The target is the CRISPR system Cms protein Csm2, from Bacteria.
Target sequence: MGYFDSSGNIRTELLDGDAKKIAETFVKINPRTNKTDRNTGRTLSSAQLRRFFGEFRQLEKKVNLMGFEKVKPLIKMVKSKASYAANPSNPKIPSSFRTFLTANVDEINGEKDFEAFMLHFEAVVGFFYGIPGVSNR
Starting binder, a 66-residue minibinder: NEEEEEEEEEFILLIFIQMEEILWENADEDPEVIEKLLEEKLEELKDQMSEKSYKMMKKIAKELFQ

Folding the sequences together gives this model.
């Protein structure tokens, strides 16, 4: 599934309903306490979200300076960092977030894809901070 | 042990930084040249990481251009 509808516009669900559903996958409730599970392998921390979003923001600037094709391997490196951070033996991020990043990086084949991804990711970030229990991380 | 894992994790983060610098500094080179530079850097550092981590980093370097 790409980022664009048949008219060449970003699919609106990426900016609302789908972004919200994705953000909700980054948070788990501890069934024993009925509160947000603060284990980083189950709930994405705000620090890690900001780290990865910030990395893509810096890459966006590099695309503007050097062009997409020269930056593309650096964009793929963020996928690799996410896979390492989700290492099952000591996960720093949940596998749902690694899956989100991996799927999206695999869909980024041109500058327009990257622009759409950044809007989508920004919407995901917005919904994430609206989830109860995540803002204090 | 936990201290050794933390030291290796910090070293792997350093390796990601060095690989990014190579990608940035050599952005105008052909992918094959860049891949060779990444592999040479990893070979230089391989005795400072576990064999599992070395294999992982080599796989990452190859996959950047696929």
């Amino acid at each position: 599934m790409g980022y664009f509808d048949s008219s060449g516009n970003i699919r609106t669900e990426l900016l609302d309903g789908d972004a919200k559903k994705i953000a909700e996958t980054f948070v788990k409730i501890n069934p024993r306490t009925n509160k947000t599970d603060r284990n980083t392998g189950r709930t994405l921390s705000s620090a890690q979200l900001r780290r990865f979003f910030g990395e893509f923001r810096q890459l966006e600037k590099k695309v503007n300076l050097m062009g997409f094709e020269k930056v593309k391997p650096l964009i793929k490196m963020v996928k690799s960092k996410a896979s390492y951070a989700a290492n099952p033996s000591n996960p720093k991020i949940p596998s749902s977030f690694r899956t989100f990043l991996t799927a999206n990086v695999d869909e980024i084949n041109g500058e327009k894809d990257f622009e759409a991804f950044m809007l989508h990711f920004e919407a995901v970030v917005g919904f994430f901070y609206g989830i109860p229990g995540v803002s204090n991380r | 042990n936990e201290e050794e894992e933390e030291e290796e994790e910090e070293f792997i983060l350093l390796i990601f930084i060095q690989m990014e610098e190579i990608l940035w500094e050599n952005a105008d080179e052909d992918p094959e040249v860049i891949e060779k530079l990444l592999e040479e850097k990893l070979e230089e550092l391989k005795d400072q990481m576990s064999e599992k981590s070395y294999k992982m980093m080599k796989k990452i370097a190859k996959e950047l251009f696929q």
No laboratory measurement stands behind what follows: the structures are computed, and each effect is called from a structure prediction model's own scoring of the interface.

The first variant carries p.Ile12Val/p.Leu64Val. In the starting binder, Ile12 on helix 1 packs against the target's Tyr84, and Leu64 on helix 3 lies against the target's Lys76 and Met77. The variant is scored as strongly beneficial in the prediction, so both mutations enter the parent sequence. Val12 keeps Tyr84, while Val64 keeps both its contacts and adds the target's Pro73. Binder residues Glu20 and Ile60 also gain Met77, although Gln66 loses a backbone hydrogen bond to Lys76. Perhaps the slimmer valines let the surfaces settle closer.

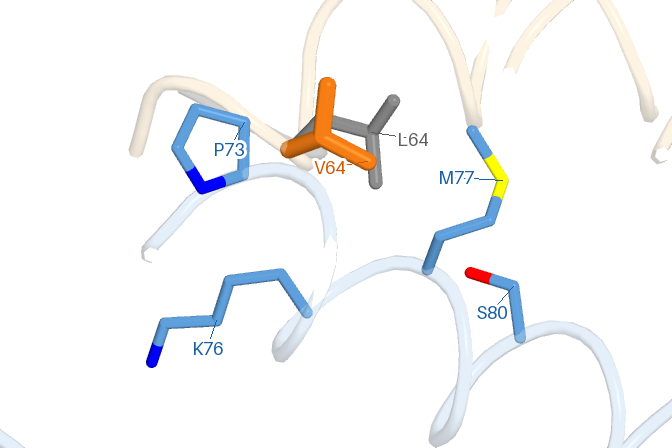
p.Leu64Val beside target residues Pro73, Lys76, Met77 and Ser80, with the old side chain in gray, the new one in orange and the target's residues in blue. Here and below, any dashes link polar atoms that lie close in one sampled model; the text goes by what most predictions agree on, which may be fewer bonds.

Next comes p.Glu10Arg/p.Glu20Phe/p.Trp24Tyr, all on helix 1. Glu10 has no steady target contact. Glu20 forms a salt bridge with the target's Lys81 and packs on Leu74 and Met77, though it also sits near the like-charged Glu55. Trp24 covers the target's Lys62 and Met66. The sequence containing these three mutations is predicted to bind the target far more loosely, and the parent sequence stands. The model finds no dependable placement for it, so there are no new contacts to read. Losing the acid that faces Lys81 may contribute, but the mutations cannot be separated.

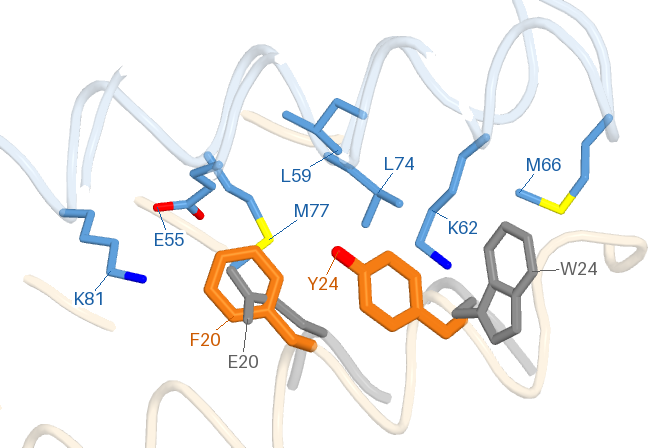
p.Glu20Phe and p.Trp24Tyr, with target residues including Glu55, Lys62, Met66, Leu74 and Lys81.

The variant p.Leu13Lys/p.Phe16Gln/p.Phe65Trp alters two helix 1 positions and one on helix 3. Leu13 only grazes the target's Arg51. Phe16 packs on the target's Met77, Ser80, Lys81 and Tyr84, and Phe65 on Pro73. Together the mutations are predicted to compromise affinity for the target severely, and none is kept. No trustworthy complex is modelled. One plausible factor is the exchange of Phe16, a large aromatic residue, for a polar glutamine.

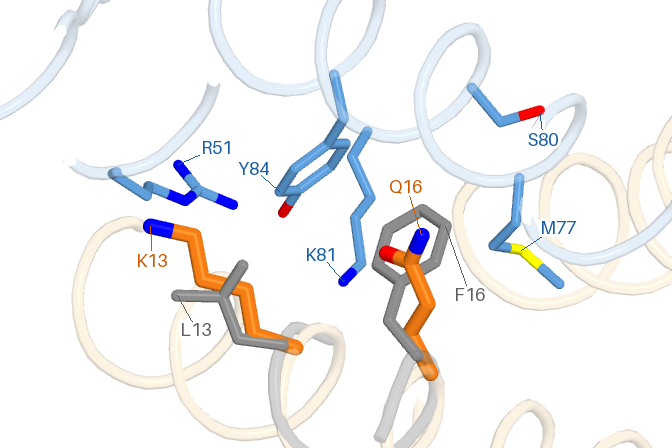
p.Phe16Gln and p.Leu13Lys laid onto the earlier design's pose, near target residues Arg51, Met77, Ser80, Lys81 and Tyr84.

The p.Asn1Ser/p.Glu5Leu variant works at the binder's N-terminal end, where neither Asn1 nor Glu5 has a steady contact with the target. The interface after these mutations is predicted to be far less stable, and the parent sequence is retained. The model does not settle on a binding arrangement, and the parent's contacts do not explain so large an effect.

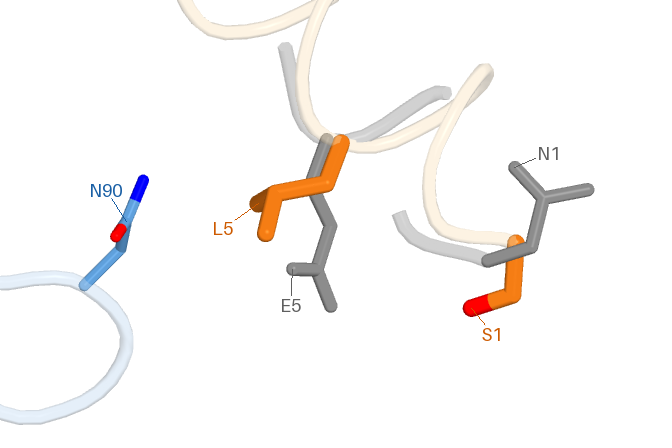
p.Glu5Leu and p.Asn1Ser, with the target's Asn90.

In p.Trp24Tyr/p.Ser53Asn, the tryptophan at 24 again gives way to tyrosine, this time alongside a helix 3 position. Trp24 packs on the target's Lys62 and Met66; Ser53 has no steady contact. Predicted binding is up versus the parent sequence, and both mutations are carried forward. Tyr24 keeps both of its predecessor's contacts, and Asn53 lightly touches the target's Tyr84. A smaller aromatic ring that still covers Lys62 and Met66 may simply fit better here, though Asn53 could share the credit.

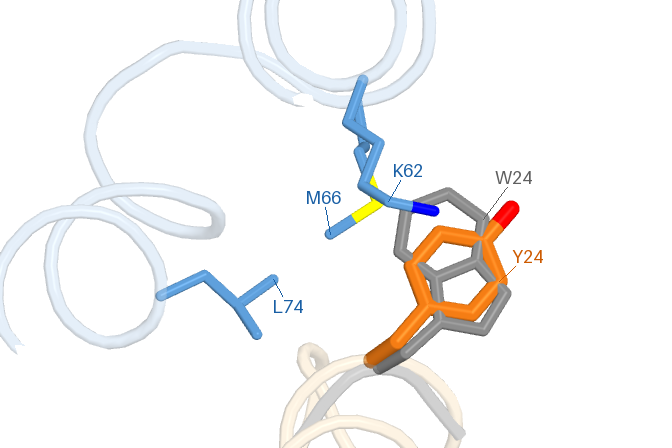
p.Trp24Tyr beside target residues Lys62, Met66 and Leu74.

The p.Tyr24Phe/p.Phe65Tyr variant removes a hydroxyl from one ring and adds one to another. Tyr24 packs on the target's Lys62 and Met66, Phe65 on Pro73. Applied to the parent sequence, the pair is predicted to disfavor binding strongly, and it is dropped. The complex is no longer modelled with confidence. Position 24 may prefer a ring with some polar character, as both tyrosine and tryptophan have, but the change at 65 could be equally responsible.

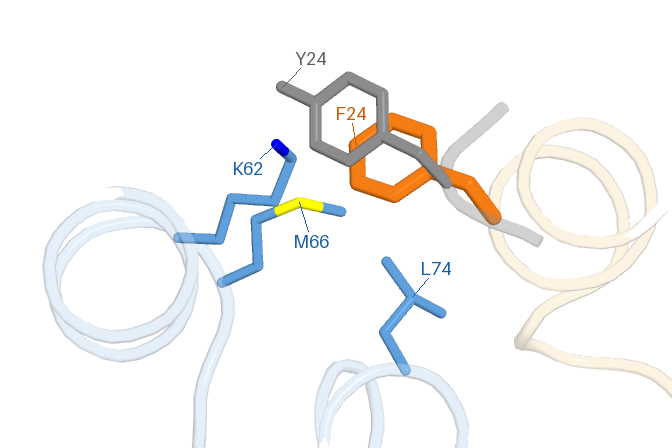
p.Tyr24Phe beside target residues Lys62, Met66 and Leu74.

With p.Asp28Glu/p.Val64Ala, the first mutation preserves a negative charge in a loop, where Asp28 forms a salt bridge with the target's Lys70. The second trims Val64, which packs on the target's Pro73, Lys76 and Met77. The variant is scored as strongly detrimental in the prediction, and the parent sequence is unchanged. No reliable pose remains. Alanine offers less surface to pack against Pro73 and Met77, a likely but unproven cause.

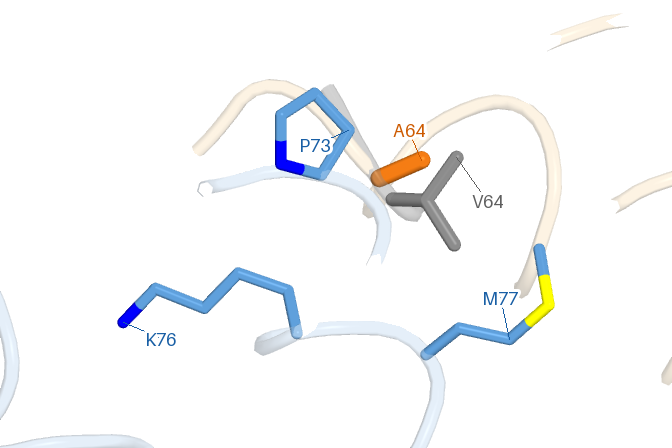
p.Val64Ala beside target residues Pro73, Lys76 and Met77.

The p.Glu9Leu/p.Glu20Ser variant replaces two acids on helix 1. Glu9 makes slight contact with the target's Tyr84, Asn90 and Lys92; Glu20 packs on Leu74, Met77 and Lys81 and forms its salt bridge with Lys81. The sequence containing both mutations is predicted to bind the target much more loosely, so neither is adopted. The model gives no firm interface. Both changes remove negative charge near target lysines, which may explain the loss.

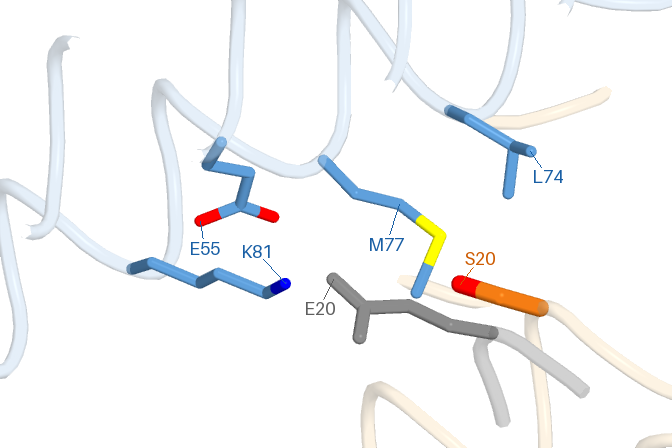
p.Glu20Ser, with target residues Glu55, Leu74, Met77 and Lys81.

In p.Leu23Glu/p.Asn53Ser/p.Phe65Leu, Leu23 starts out packed on the target's Pro73 and Leu74, Asn53 lightly touches Tyr84, and Phe65 packs on Pro73. The combination is predicted to compromise affinity for the target heavily, and the parent sequence keeps all three original residues. Again no credible pose emerges. A charged glutamate is poorly suited to the nonpolar patch that Leu23 covers, though the other two mutations may also matter.

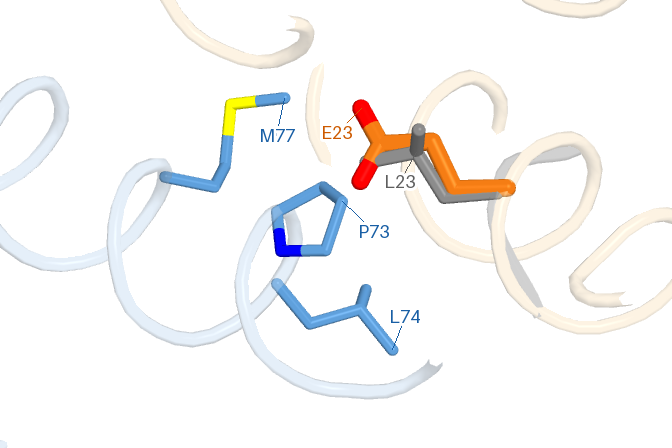
p.Leu23Glu laid onto the earlier design's pose, near target residues Pro73, Leu74 and Met77.

The p.Glu9Asp/p.Phe16Leu variant shortens an acid that grazes the target's Tyr84, Asn90 and Lys92, and replaces the phenylalanine packed on Met77, Ser80, Lys81 and Tyr84. The resulting interface is predicted to be far less stable, and the mutations are set aside. The binder's placement becomes uncertain. Leucine is nonpolar but smaller than phenylalanine and not aromatic, so it may fill this site poorly.

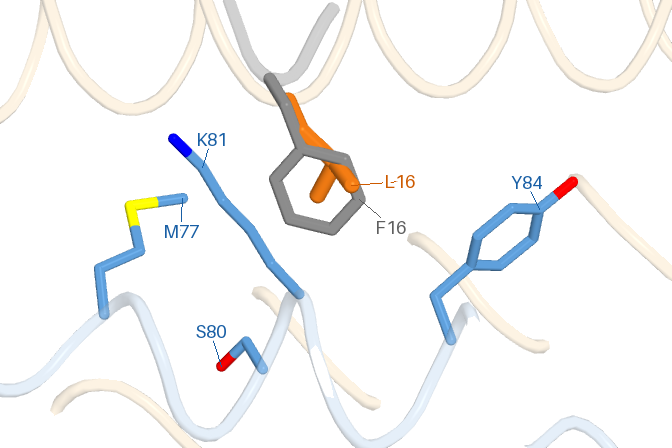
p.Phe16Leu beside target residues Met77, Ser80, Lys81 and Tyr84.

Two neighbors on helix 3 change in p.Val64Ile/p.Phe65Tyr. Val64 packs on the target's Pro73, Lys76 and Met77, and Phe65 on Pro73. Predicted binding is far down versus the parent sequence, which is kept. Here most contacts survive: Ile64 still meets Pro73 and Met77 but not Lys76, and Tyr65 still packs on Pro73. One lost contact hardly accounts for so large a drop, so the cause stays open.

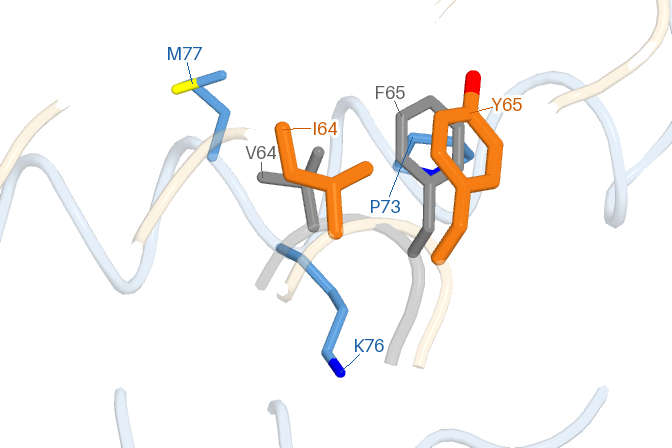
p.Val64Ile and p.Phe65Tyr beside target residues Pro73, Lys76 and Met77.

The variant p.Val12Ile/p.Phe16Trp restores the starting isoleucine at 12, where valine packs on the target's Tyr84, and enlarges Phe16, which packs on Met77, Ser80, Lys81 and Tyr84. Applied to the parent sequence, it is predicted to disfavor binding strongly, and neither mutation is retained. No secure pose is available to inspect. Tryptophan may be too bulky for the space that phenylalanine occupies, but the isoleucine is not excluded as a cause.

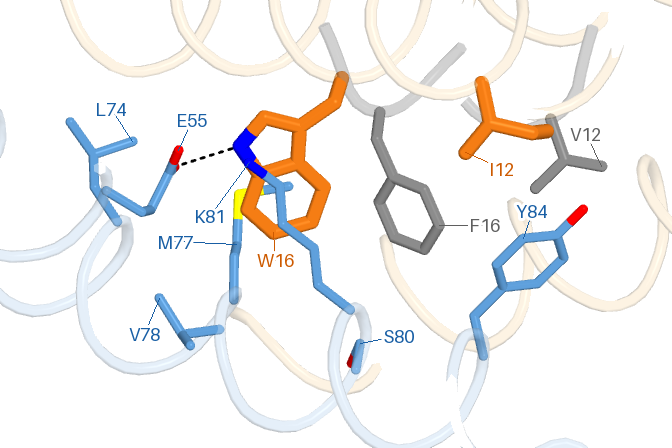
p.Phe16Trp and p.Val12Ile, with target residues including Met77, Ser80, Lys81 and Tyr84.

In p.Glu9Asp/p.Glu20Gly/p.Met56Ala, Glu9 has its slight contacts with the target's Tyr84, Asn90 and Lys92, Glu20 its salt bridge with Lys81 and packing on Leu74 and Met77, and Met56 on helix 3 packs on Tyr84. The variant is scored as strongly detrimental in the prediction, leaving the parent sequence as it was. The model cannot place it convincingly. Glycine at 20 provides no charge for Lys81, one likely contributor among three.

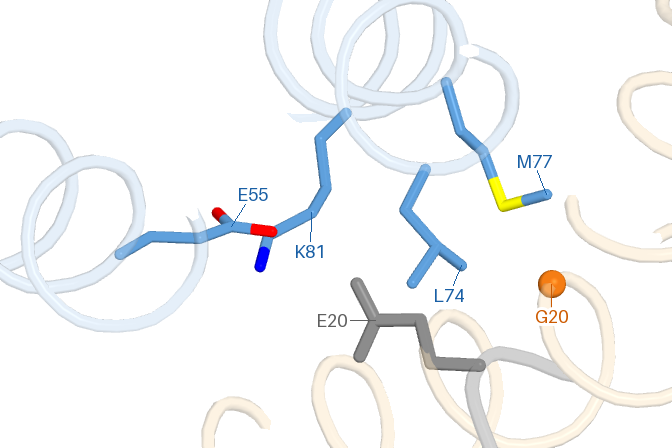
p.Glu20Gly, with target residues Glu55, Leu74, Met77 and Lys81.

The p.Glu5Leu/p.Glu9His variant revisits position 5, which has no steady contact, and changes Glu9, which grazes the target's Tyr84, Asn90 and Lys92. The sequence containing both mutations is predicted to bind the target more tightly, and it becomes the parent. Leu5 now touches Asn90 lightly, His9 packs on Tyr84 and Lys92, and the binder's Glu6 gains a salt bridge with Lys92. Histidine's aromatic ring is a reasonable partner for Tyr84, although Leu5 may also help.

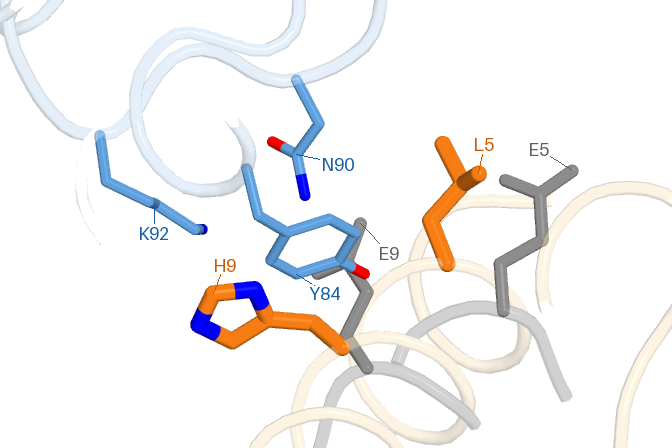
p.Glu9His and p.Glu5Leu, with target residues Tyr84, Asn90 and Lys92.

With p.Ile17Ser/p.Glu20Asp, a helix 1 residue without steady target contact becomes polar, and the acid at 20, bonded to the target's Lys81 and packed on Leu74 and Met77, becomes shorter. The pair is predicted to boost affinity for the target, and both mutations are carried forward. Asp20 retains the salt bridge and Leu74 but not Met77, which the binder's Leu23 now contacts; Val64 loses Lys76. Keeping the negative charge probably matters more than the acid's length. Ser17 still touches nothing steadily, so its share is unclear.

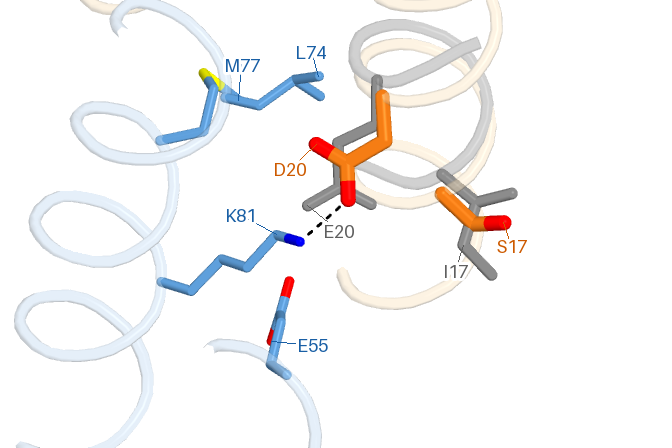
p.Glu20Asp and p.Ile17Ser, with target residues Glu55, Leu74, Met77 and Lys81.

The p.Leu13Asn/p.Asp28Gly/p.Ile60Thr variant spans three regions. Leu13 grazes the target's Arg51, Asp28 forms a salt bridge with Lys70, and Ile60 packs on Met77 and Ser80. The interface after these mutations is predicted to be more stable, and all three join the parent sequence. Asn13 forms a hydrogen bond with Arg51, and Thr60 keeps its packing while adding one with Ser80. Gly28 only brushes Lys70, while Val64 recovers Lys76. The new polar pairings may outweigh the lost salt bridge.

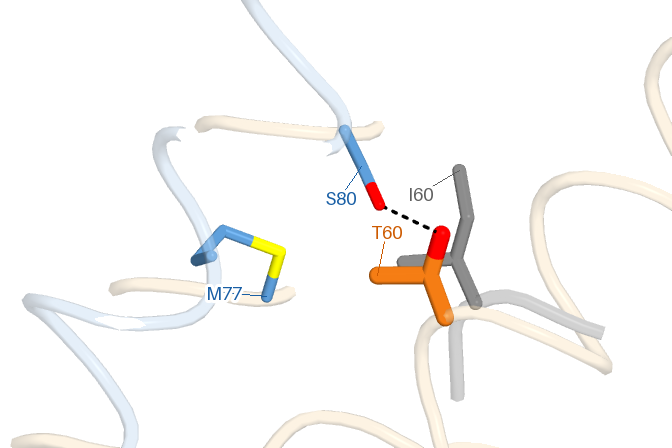
p.Ile60Thr beside target residues Met77 and Ser80.

In p.Glu8Ala/p.Phe16Leu/p.Val64Phe, Glu8 touches the target's Tyr84 only lightly, Phe16 packs on Met77, Ser80, Lys81 and Tyr84, and Val64 on Pro73, Lys76 and Met77. Predicted binding is far down versus the parent sequence, and the mutations are discarded. No clear interface is modelled. Phenylalanine may be too large at 64, while leucine at 16 again gives up an aromatic ring; the two effects cannot be told apart.

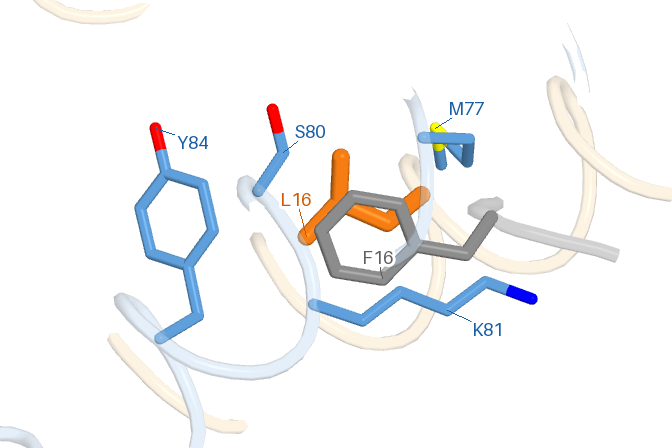
p.Phe16Leu beside target residues Met77, Ser80, Lys81 and Tyr84.

The p.Glu8Gln/p.His9Ala variant changes adjacent helix 1 residues: Glu8, with its light touch on the target's Tyr84, and His9, packed on Tyr84 and Lys92. Applied to the parent sequence, it is predicted to disfavor binding, by a plain rather than a large margin, and is not adopted. Gln8 keeps its predecessor's light touch, but Ala9 merely brushes Tyr84 and loses Lys92. The missing histidine ring is the likelier reason.

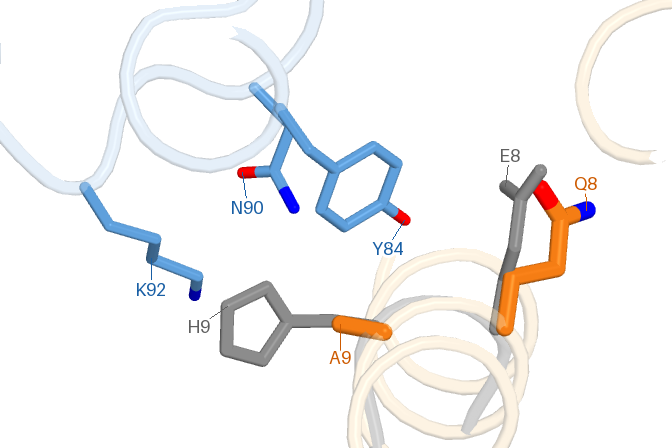
p.His9Ala and p.Glu8Gln, with target residues Tyr84, Asn90 and Lys92.

The best design is therefore the parent sequence established by p.Leu13Asn/p.Asp28Gly/p.Ile60Thr, predicted to be far better than the starting binder.
Final binder: NEEELEEEHEFVNLIFSQMDEILYENAGEDPEVIEKLLEEKLEELKDQMSEKNYKMMKKTAKEVFQ

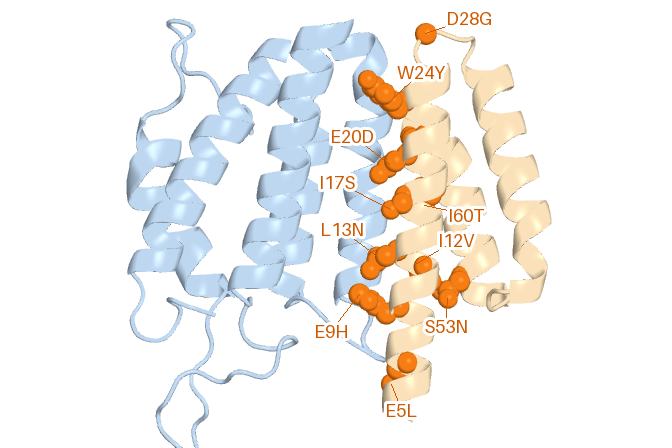
The whole final complex, with the target in pale blue, the binder in pale orange, and the side chains that differ from the start as orange spheres.

For this target, the predictions favor a binder whose helices 1 and 3 cover a largely nonpolar strip while answering the lysines around it. Phe16 is central, spanning the target's Met77, Ser80, Lys81 and Tyr84; glutamine, leucine and tryptophan there all appear in failed variants. Leu23, Val64 and Phe65 cover the region around Pro73, where nonpolar side chains of fitting size are favored. Valine is the best residue found at 64, and no replacement for Phe65 succeeds. Position 24 favors tyrosine against Lys62 and Met66.

Position 20 wants an acid for Lys81: aspartate and glutamate both serve, despite the target's nearby Glu55. Histidine at 9 suits Tyr84 and Lys92, while asparagine at 13 and threonine at 60 add hydrogen bonds to Arg51 and Ser80. The salt bridge from position 28 to Lys70 appears dispensable, at least alongside those two changes.

What to avoid is a charge at 23, loss of the acid at 20, and a resized or polar residue at 16. Because every variant combines mutations, these remain leanings rather than isolated effects, and p.Glu5Leu, present in both a failed and a successful variant, shows how much the accompanying changes can matter.